Variants of an antibody Fv against a ParE-like toxin domain

The starting design was an antibody Fv set against a ParE-like toxin domain-containing protein. All structures and changes in binding described here were computed, not measured.

Target sequence: MIKVQLSNDNVLRVHYKAPQRIITKAVQLANEFINGSLLPRKLSNGKLRVIDVDTNNRIVIESTGKINLYEHQQYNKKIKLISR

Starting design: VH: QVQLVQSGAEVKKPGSSVKVSCKASGYTFTSAFISWVRQAPGQGLEYLGIINPYNGNTNYNEKFKGRVTITADKSTSTAYMELSSLRSEDTAVYYCARRLARLSLEERKKSVWGQGTMVTVSS VL: DVVMTQSPLSLPVTLGQPASISCRSSQSRTDSDRNPVIYWFQQRPGQSPRRLIYEISERSSGVPDRFSGSGSGTDFTLKISRVEAEDVGVYYCMQVIKGTFTFGQGTKLEIK

In silico complex, binder last:
């Protein structure tokens, strides 16, 4: 896991060996969320918010405020655990 | 316990400048944006601009670009809004408000505004 | 340039009855492809504004569940299911698109 600085005192937590173009796009999207310009999807329980980077890459925003970049298999596993 | 406390009322002559302070407490100052909004007597809310205290970056409403300057001092946890070349139509209450940059659900639910600063521009 | 238009501008309501306030964005085809992020604010007489609703439909802390926000595209609504005396004040919508913040004109809610 690596941490990438965002436009505030928060970080993007990258949980796999993501290509640089995906990290760059994810940072842009996370910063848009931080400044209030982007509305994430909410999961049915309301505890997680999700931003789609593309088909295979997801940003998950936890209720704690942690911002995570997952590959879609990690994302599916993570979502299944929380939705229970 | 989260607070924004603004400087006191001011009376100014046309053509002068005013600088309003907004002191933050009860949270990490650099974790959230500070926006500035004004309200002329009997009128609605009008956005002036926003600052990210973490890096000092600003965005201004184009209507006020060139006359408004927003700054932040991390050492005192204080944001400032300065409006120059004052006119009578700049008479208003000026508010600072915390905008979410802190992402926890608990913090995102909180609405935090300063008490307002009346600025009167008259001869 | 984006304009937010509220309707109505004046809203007299009988206590206990529902109220509804509309907010429309003038967003053009050459603007953002994204829906605006909509906020709702309440300003009671003599007080600073407070945020009621953020991100279209999320209630801020201490906001009763009789307040709800909804909408998509260019049309957004704040509803009060049963108006109470403390709901008197002026209500503003605000949108955020690409760091630009724009308020509606305000809706003055009064008890008949």

Numbering runs sequentially along each chain. Binder residues carry a VH or VL label, and unlabelled residues belong to the target.

On the heavy side, VH Thr30, VH Asn52, VH Tyr54 and VH Ala101 met the target between Gln5 and Asp9. VH Phe33 rested on Ile34 and Asn35, while VH Ser104 and VH Leu105 lay along Thr64 and Ser63. The light chain covered the loop from Gly36 to Leu39, with salt bridges to Glu32, Lys42 and Arg49 around it. Each variant was made from the best design so far, called the parent, and compared with it.

The first variant changed VL Arg34 to Asn. This CDR-L1 arginine formed a salt bridge with Glu32 and leaned on Leu38. Applied to the parent, the swap was predicted to disfavor binding. The variant could not be placed reliably, but a short, neutral amide probably could not replace the arginine's charge and reach.

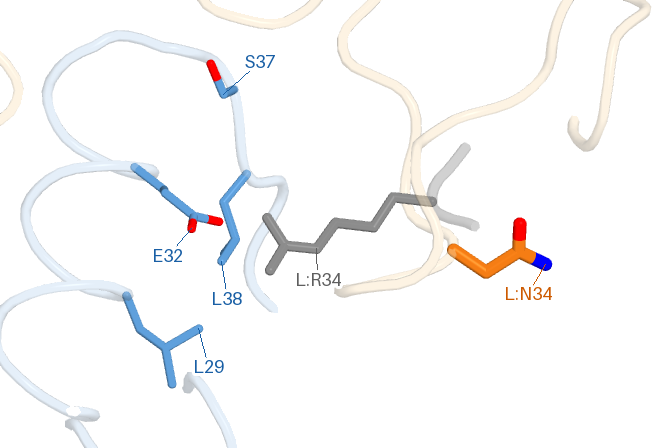
VL Arg34 to Asn overlaid on the parent's pose, with the old side chain gray, the new one orange, and target residues including Glu32 and Leu38 blue. Here and below, any dashes link polar atoms that lie close in one sampled model; the discussion ignores those that don't recur across predictions.

The next variant combined VL Arg34 to Thr with VL Ile56 to Lys. Besides the arginine's contacts with Glu32 and Leu38, this involved a CDR-L2 isoleucine lying against Leu39. The pair left the Fv a weaker predicted binder. No dependable pose emerged. Losing the salt bridge or putting a charge beside a leucine could each have contributed.

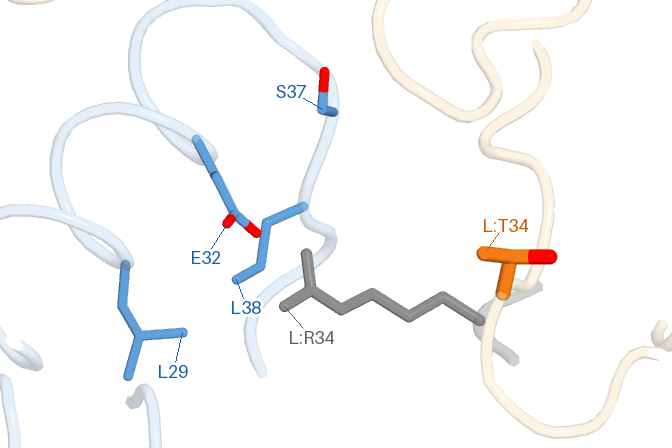
VL Arg34 to Thr overlaid on the parent's pose, near target Leu29, Glu32, Ser37 and Leu38.

VH Tyr54 to Phe removed the hydroxyl from a CDR-H2 residue that hydrogen-bonded to Gln5 and rested on Asn8 and Asp9. This variant was modelled to bind about as tightly as the parent and was not kept. The new ring lay against Ser7, Asn8 and Asp9 without the bond to Gln5, suggesting that this bond added little.

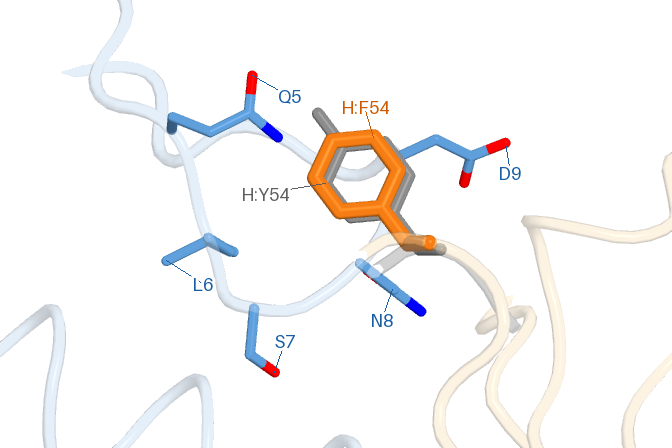
VH Tyr54 to Phe beside the target stretch from Gln5 to Asp9.

VH Ala101 to Glu altered a small CDR-H3 residue in contact with Asn8. The computed affinity declined sharply. The new contacts could not be established, though a longer, charged side chain may have lacked both room and a partner there.

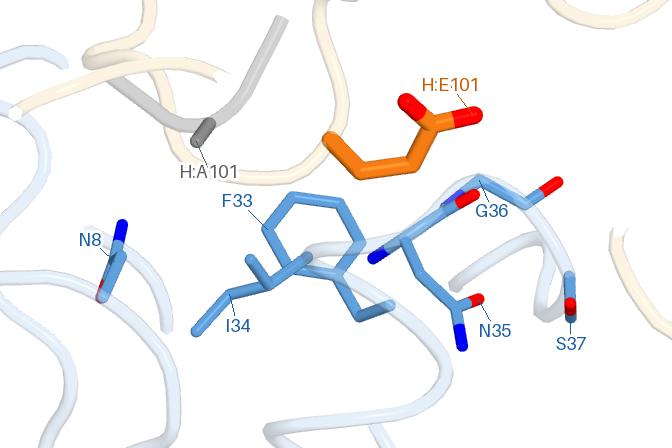
VH Ala101 to Glu overlaid on the parent's pose, with target Asn8 and Phe33 through Ser37.

VH Leu103 to Asn was paired with VL Gly99 to Glu. In the parent's model, the CDR-H3 leucine only grazed Gly65, and the CDR-L3 glycine hydrogen-bonded through its backbone to Ser37. Swapped in together, they impaired predicted binding. The pose was uncertain, and this variant alone could not assign the loss to either swap.

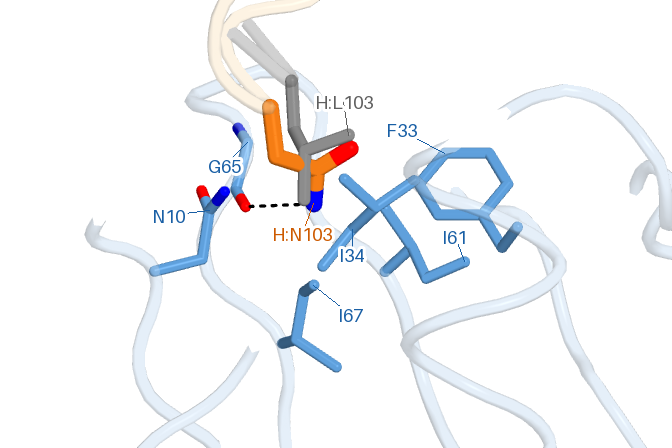
VH Leu103 to Asn among target Asn10, Phe33, Ile34, Ile61, Gly65 and Ile67.

VL Val96 to Leu lengthened a CDR-L3 side chain that sat against Gly36. It yielded an Fv expected to grip the target as firmly as the parent, which stayed in place. Leucine still touched Gly36, but the backbone hydrogen bonds from VL Lys98 and VL Gly99 to Ser37 disappeared. The contacts did not explain why that loss carried no cost.

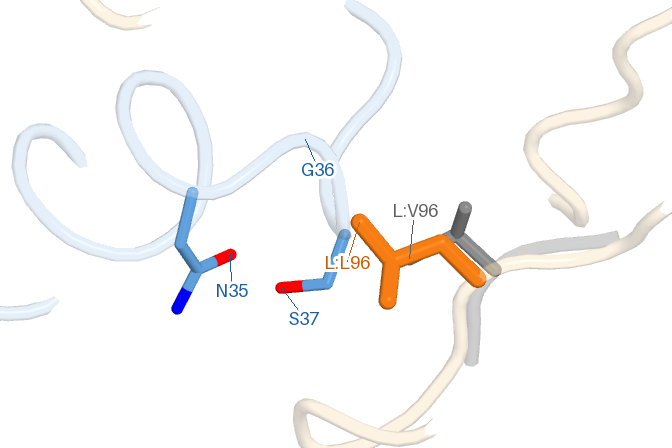
VL Val96 to Leu next to target Asn35, Gly36 and Ser37.

VH Leu103 to Asn was then made alone, again replacing the leucine that brushed Gly65. The swap strongly disfavored binding in the prediction, and no reliable pose was found. So faint a contact did not account for so large a loss; the leucine may have supported the loop or buried more nonpolar surface than this model showed. Why the earlier pairing with VL Gly99 to Glu suffered less was unclear.

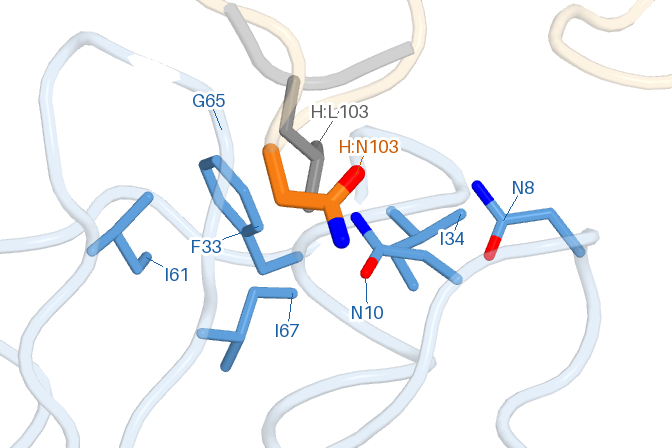
VH Leu103 to Asn overlaid on the parent's pose, with target residues including Phe33, Ile34, Gly65 and Ile67.

VH Ala101 to Arg put a long, positive side chain where alanine met Asn8. It left the Fv a much weaker predicted binder, with no trustworthy placement. Since glutamate and arginine had similar effects despite opposite charges, bulk or the cost of burying any charge seemed the likely cause.

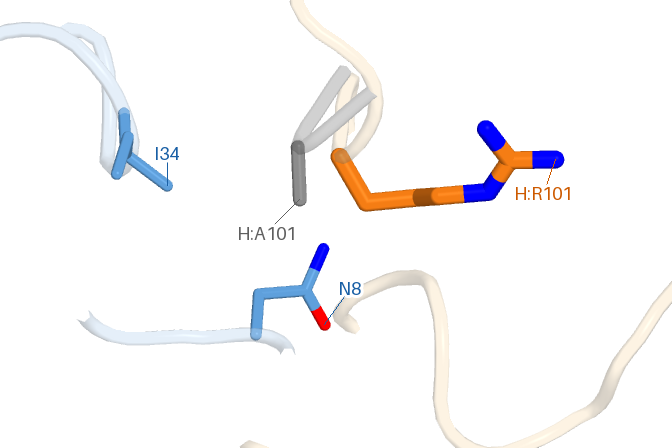
VH Ala101 to Arg near target Asn8 and Ile34.

VL Glu55 to Ile replaced a CDR-L2 residue that lay against Leu39 and formed a salt bridge with Arg49. This variant was computed to bind far less tightly than the parent. Its contacts were unresolved. Isoleucine could not pair with Arg49, which may have mattered all the more because the positive VH Arg108 also sat near that target arginine.

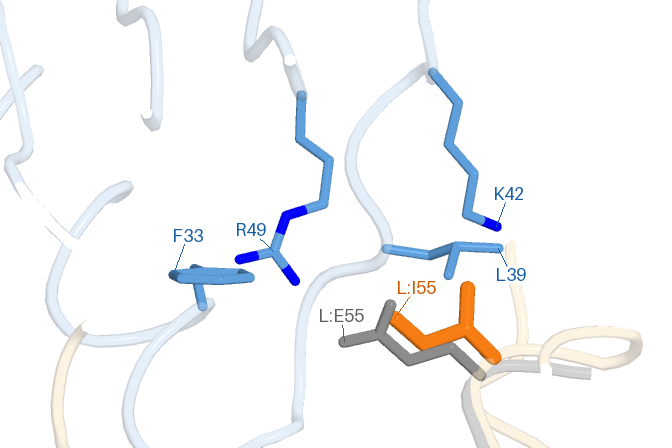
VL Glu55 to Ile overlaid on the parent's pose, with target Phe33, Leu39, Lys42 and Arg49.

VL Glu55 to Met exchanged the same partner of Leu39 and Arg49 for an unbranched, neutral side chain. Predicted affinity declined, though less steeply than with isoleucine. The pose again remained in doubt. Flexible methionine perhaps fitted the space better, but both results pointed to a need for the negative charge.

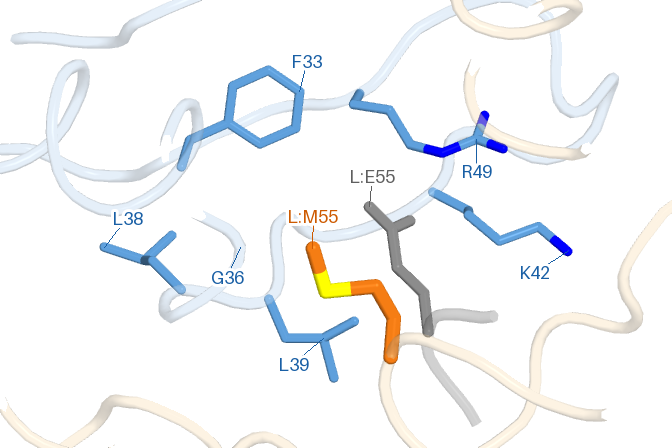
VL Glu55 to Met with target residues including Leu39, Lys42 and Arg49.

VL Glu58 to Asp shortened another CDR-L2 acid, one that lay along Lys42 and formed a salt bridge with it. Swapped into the parent, the change boosted modelled binding. Aspartate gave up the packing against Lys42 but paired with both Lys42 and Arg49. The shorter side chain apparently held its charge where the basic residues could share it. This variant became the parent.

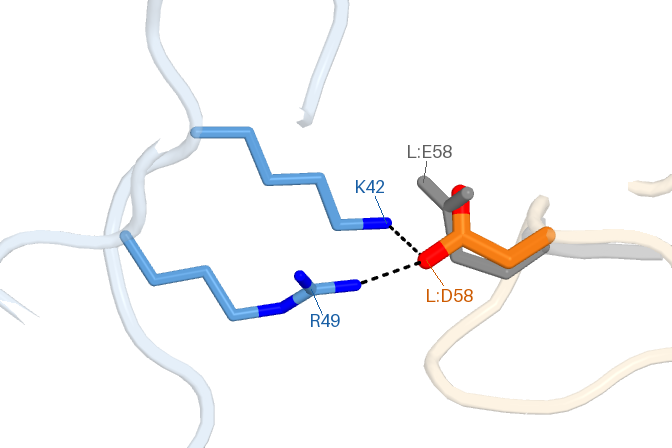
VL Glu58 to Asp with target Lys42 and Arg49.

VH Tyr54 to Arg was made in the new parent, where the tyrosine hydrogen-bonded to Gln5 and covered Ser7, Asn8 and Asp9. The resulting Fv was predicted to hold the target about as firmly and was not carried forward. Arginine touched Asn8 and formed a salt bridge with Asp9. Hydrogen bonds also appeared from VH Asn52 to Asn8, from VH Arg99 to the Asn35 backbone, and from the VH Ala101 backbone to Asn10. These gains may only have offset the lost ring contacts and the cost of ordering a flexible side chain.

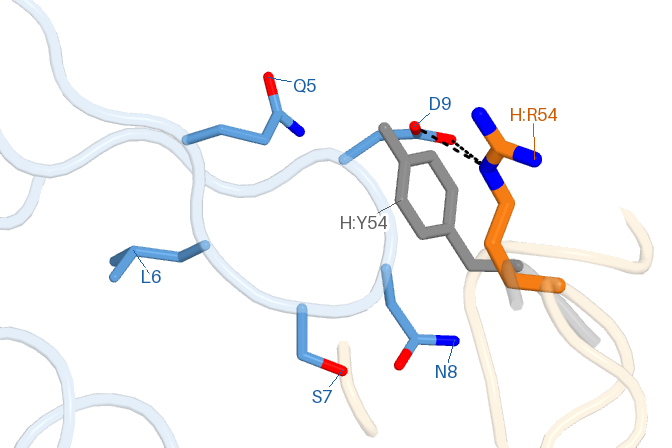
VH Tyr54 to Arg beside target Gln5 through Asp9.

VH Leu103 to Phe enlarged a residue that, in the current parent's model, nestled among Phe33, Ile34, Gly65 and Ile67. The swap was neutral for predicted binding, so the parent stood. Phenylalanine only skimmed Thr64 and Gly65, VH Thr30 lost its hydrogen bond to Asp9, and VL Arg34 came off Leu38. These sparser contacts did not explain the tie, although the contrast with asparagine suggested that nonpolar character mattered more than exact shape.

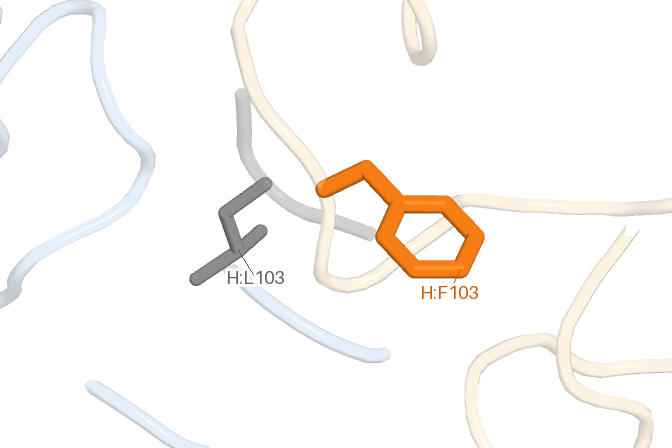
VH Leu103 to Phe, with the parent overlaid on the variant's pose and no target residue near enough to draw.

VH Arg102 to Pro was combined with VL Val96 to Leu. The CDR-H3 arginine made only glancing contact with Asn10, and the valine rested on Gly36. Together the swaps left a far weaker binder in the calculation, without a credible pose. The leucine swap had been neutral in the earlier parent, so suspicion fell on proline, which restricts the backbone and could have distorted CDR-H3. It was not tested alone.

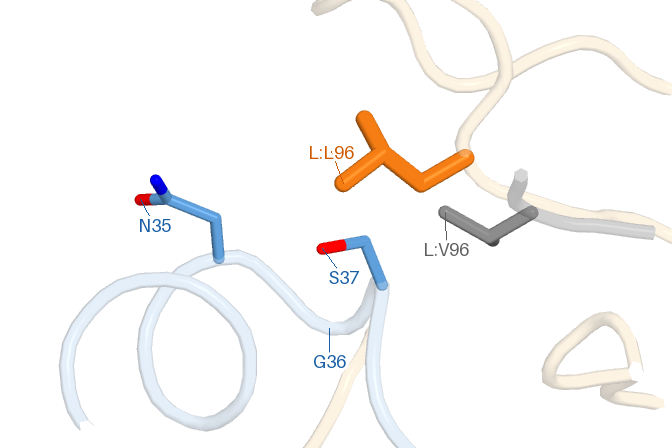
VL Val96 to Leu near target Asn35, Gly36 and Ser37.

VH Tyr54 to Ser put a small polar residue in place of the tyrosine that bonded to Gln5 and lay across Ser7 to Asp9. This variant was predicted to bind far more tightly than the parent. Serine hydrogen-bonded to Asn8, and VH Asn52 gained bonds to Ser7 and Asn8. VH Thr30 traded its bond to Asp9 for a backbone bond to Asn8. Neither phenylalanine nor arginine had helped here, so a short side chain with its own hydroxyl probably let the heavy-chain loops close around Asn8. The variant became the parent, retaining VL Asp58.

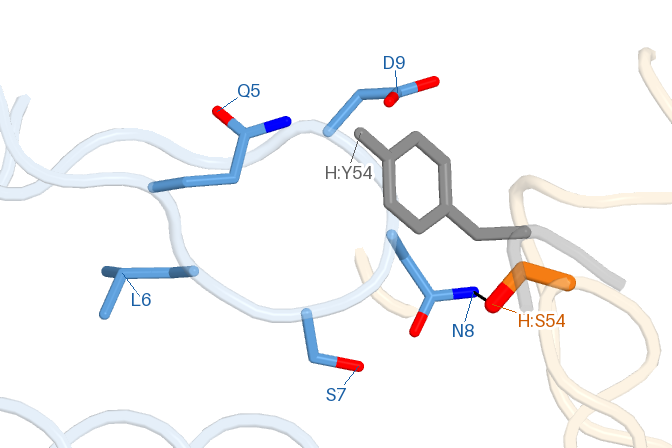
VH Tyr54 to Ser with target Gln5, Leu6, Ser7, Asn8 and Asp9.

VL Arg34 to Gly removed the side chain that paired with Glu32 and touched Leu38. Computed affinity fell steeply. Glycine made no consistent contact with the target. It offered nothing in return for the arginine's interactions and may also have loosened CDR-L1.

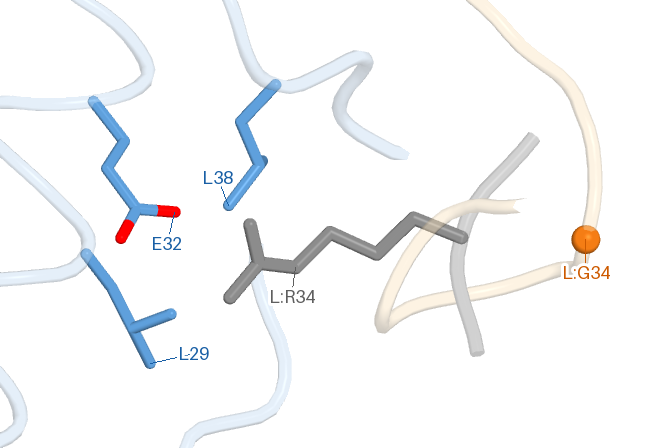
VL Arg34 to Gly near target Leu29, Glu32 and Leu38.

VL Arg34 to His was paired with VL Gly99 to Gln. The arginine still engaged Glu32 and Leu38, while the glycine in this parent scarcely reached Ser37. The pair yielded an Fv predicted to grip the target more firmly, and both swaps were kept. Histidine had no stable target contact, whereas glutamine lay against Asn35 and made a backbone hydrogen bond to Ser37. The new CDR-L3 contacts may have outweighed the lost salt bridge, or histidine may have supported its loop better than the smaller replacements. Neither swap was isolated, so the gain belonged to the pair.

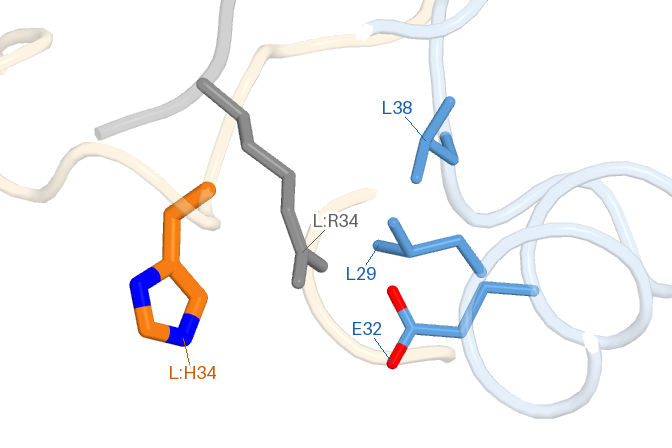
VL Arg34 to His near target Leu29, Glu32 and Leu38.

That variant was the best overall, with a confidently modelled interface and far better predicted binding than the start. It carried VH Tyr54 to Ser, VL Arg34 to His, VL Glu58 to Asp and VL Gly99 to Gln.

Final design: VH: QVQLVQSGAEVKKPGSSVKVSCKASGYTFTSAFISWVRQAPGQGLEYLGIINPSNGNTNYNEKFKGRVTITADKSTSTAYMELSSLRSEDTAVYYCARRLARLSLEERKKSVWGQGTMVTVSS VL: DVVMTQSPLSLPVTLGQPASISCRSSQSRTDSDHNPVIYWFQQRPGQSPRRLIYEISDRSSGVPDRFSGSGSGTDFTLKISRVEAEDVGVYYCMQVIKQTFTFGQGTKLEIK

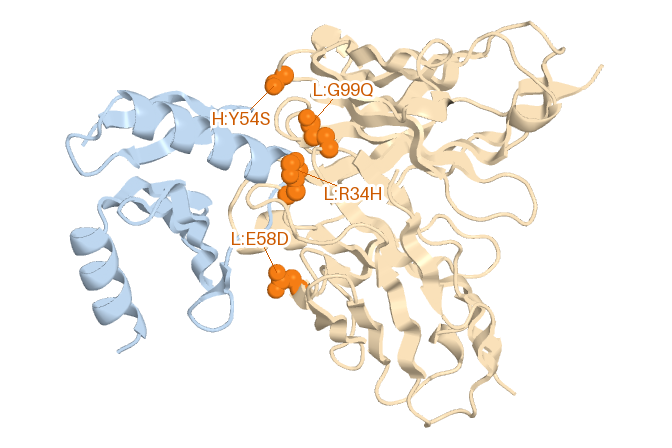
The whole final complex, with the target pale blue, the binder pale orange, and side chains that differ from the start shown as orange spheres.

Against this target, the predictions favored acidic CDR-L2 residues facing Lys42 and Arg49, namely Glu at VL 55 and Asp at VL 58. Around Asn8 they favored small side chains and close hydrogen bonding, with Ser at VH 54 and Ala at VH 101, accompanied by VH Thr30 and VH Asn52. VH 103 did best with a nonpolar residue, and its leucine finally sat against Asn10, Phe33, Ile34, Gly65 and Ile67. VH Phe33 on Ile34 and Asn35, and VL Val37 and VL Ile56 on Leu39, supplied further packing, though none was varied alone. At VL 34, arginine was preferred to Asn or Gly, and the only favorable replacement was His together with Gln at VL 99. The predictions argued against nonpolar residues at VL 55, long charged ones at VH 101, Asn at VH 103 and, less certainly, Pro at VH 102.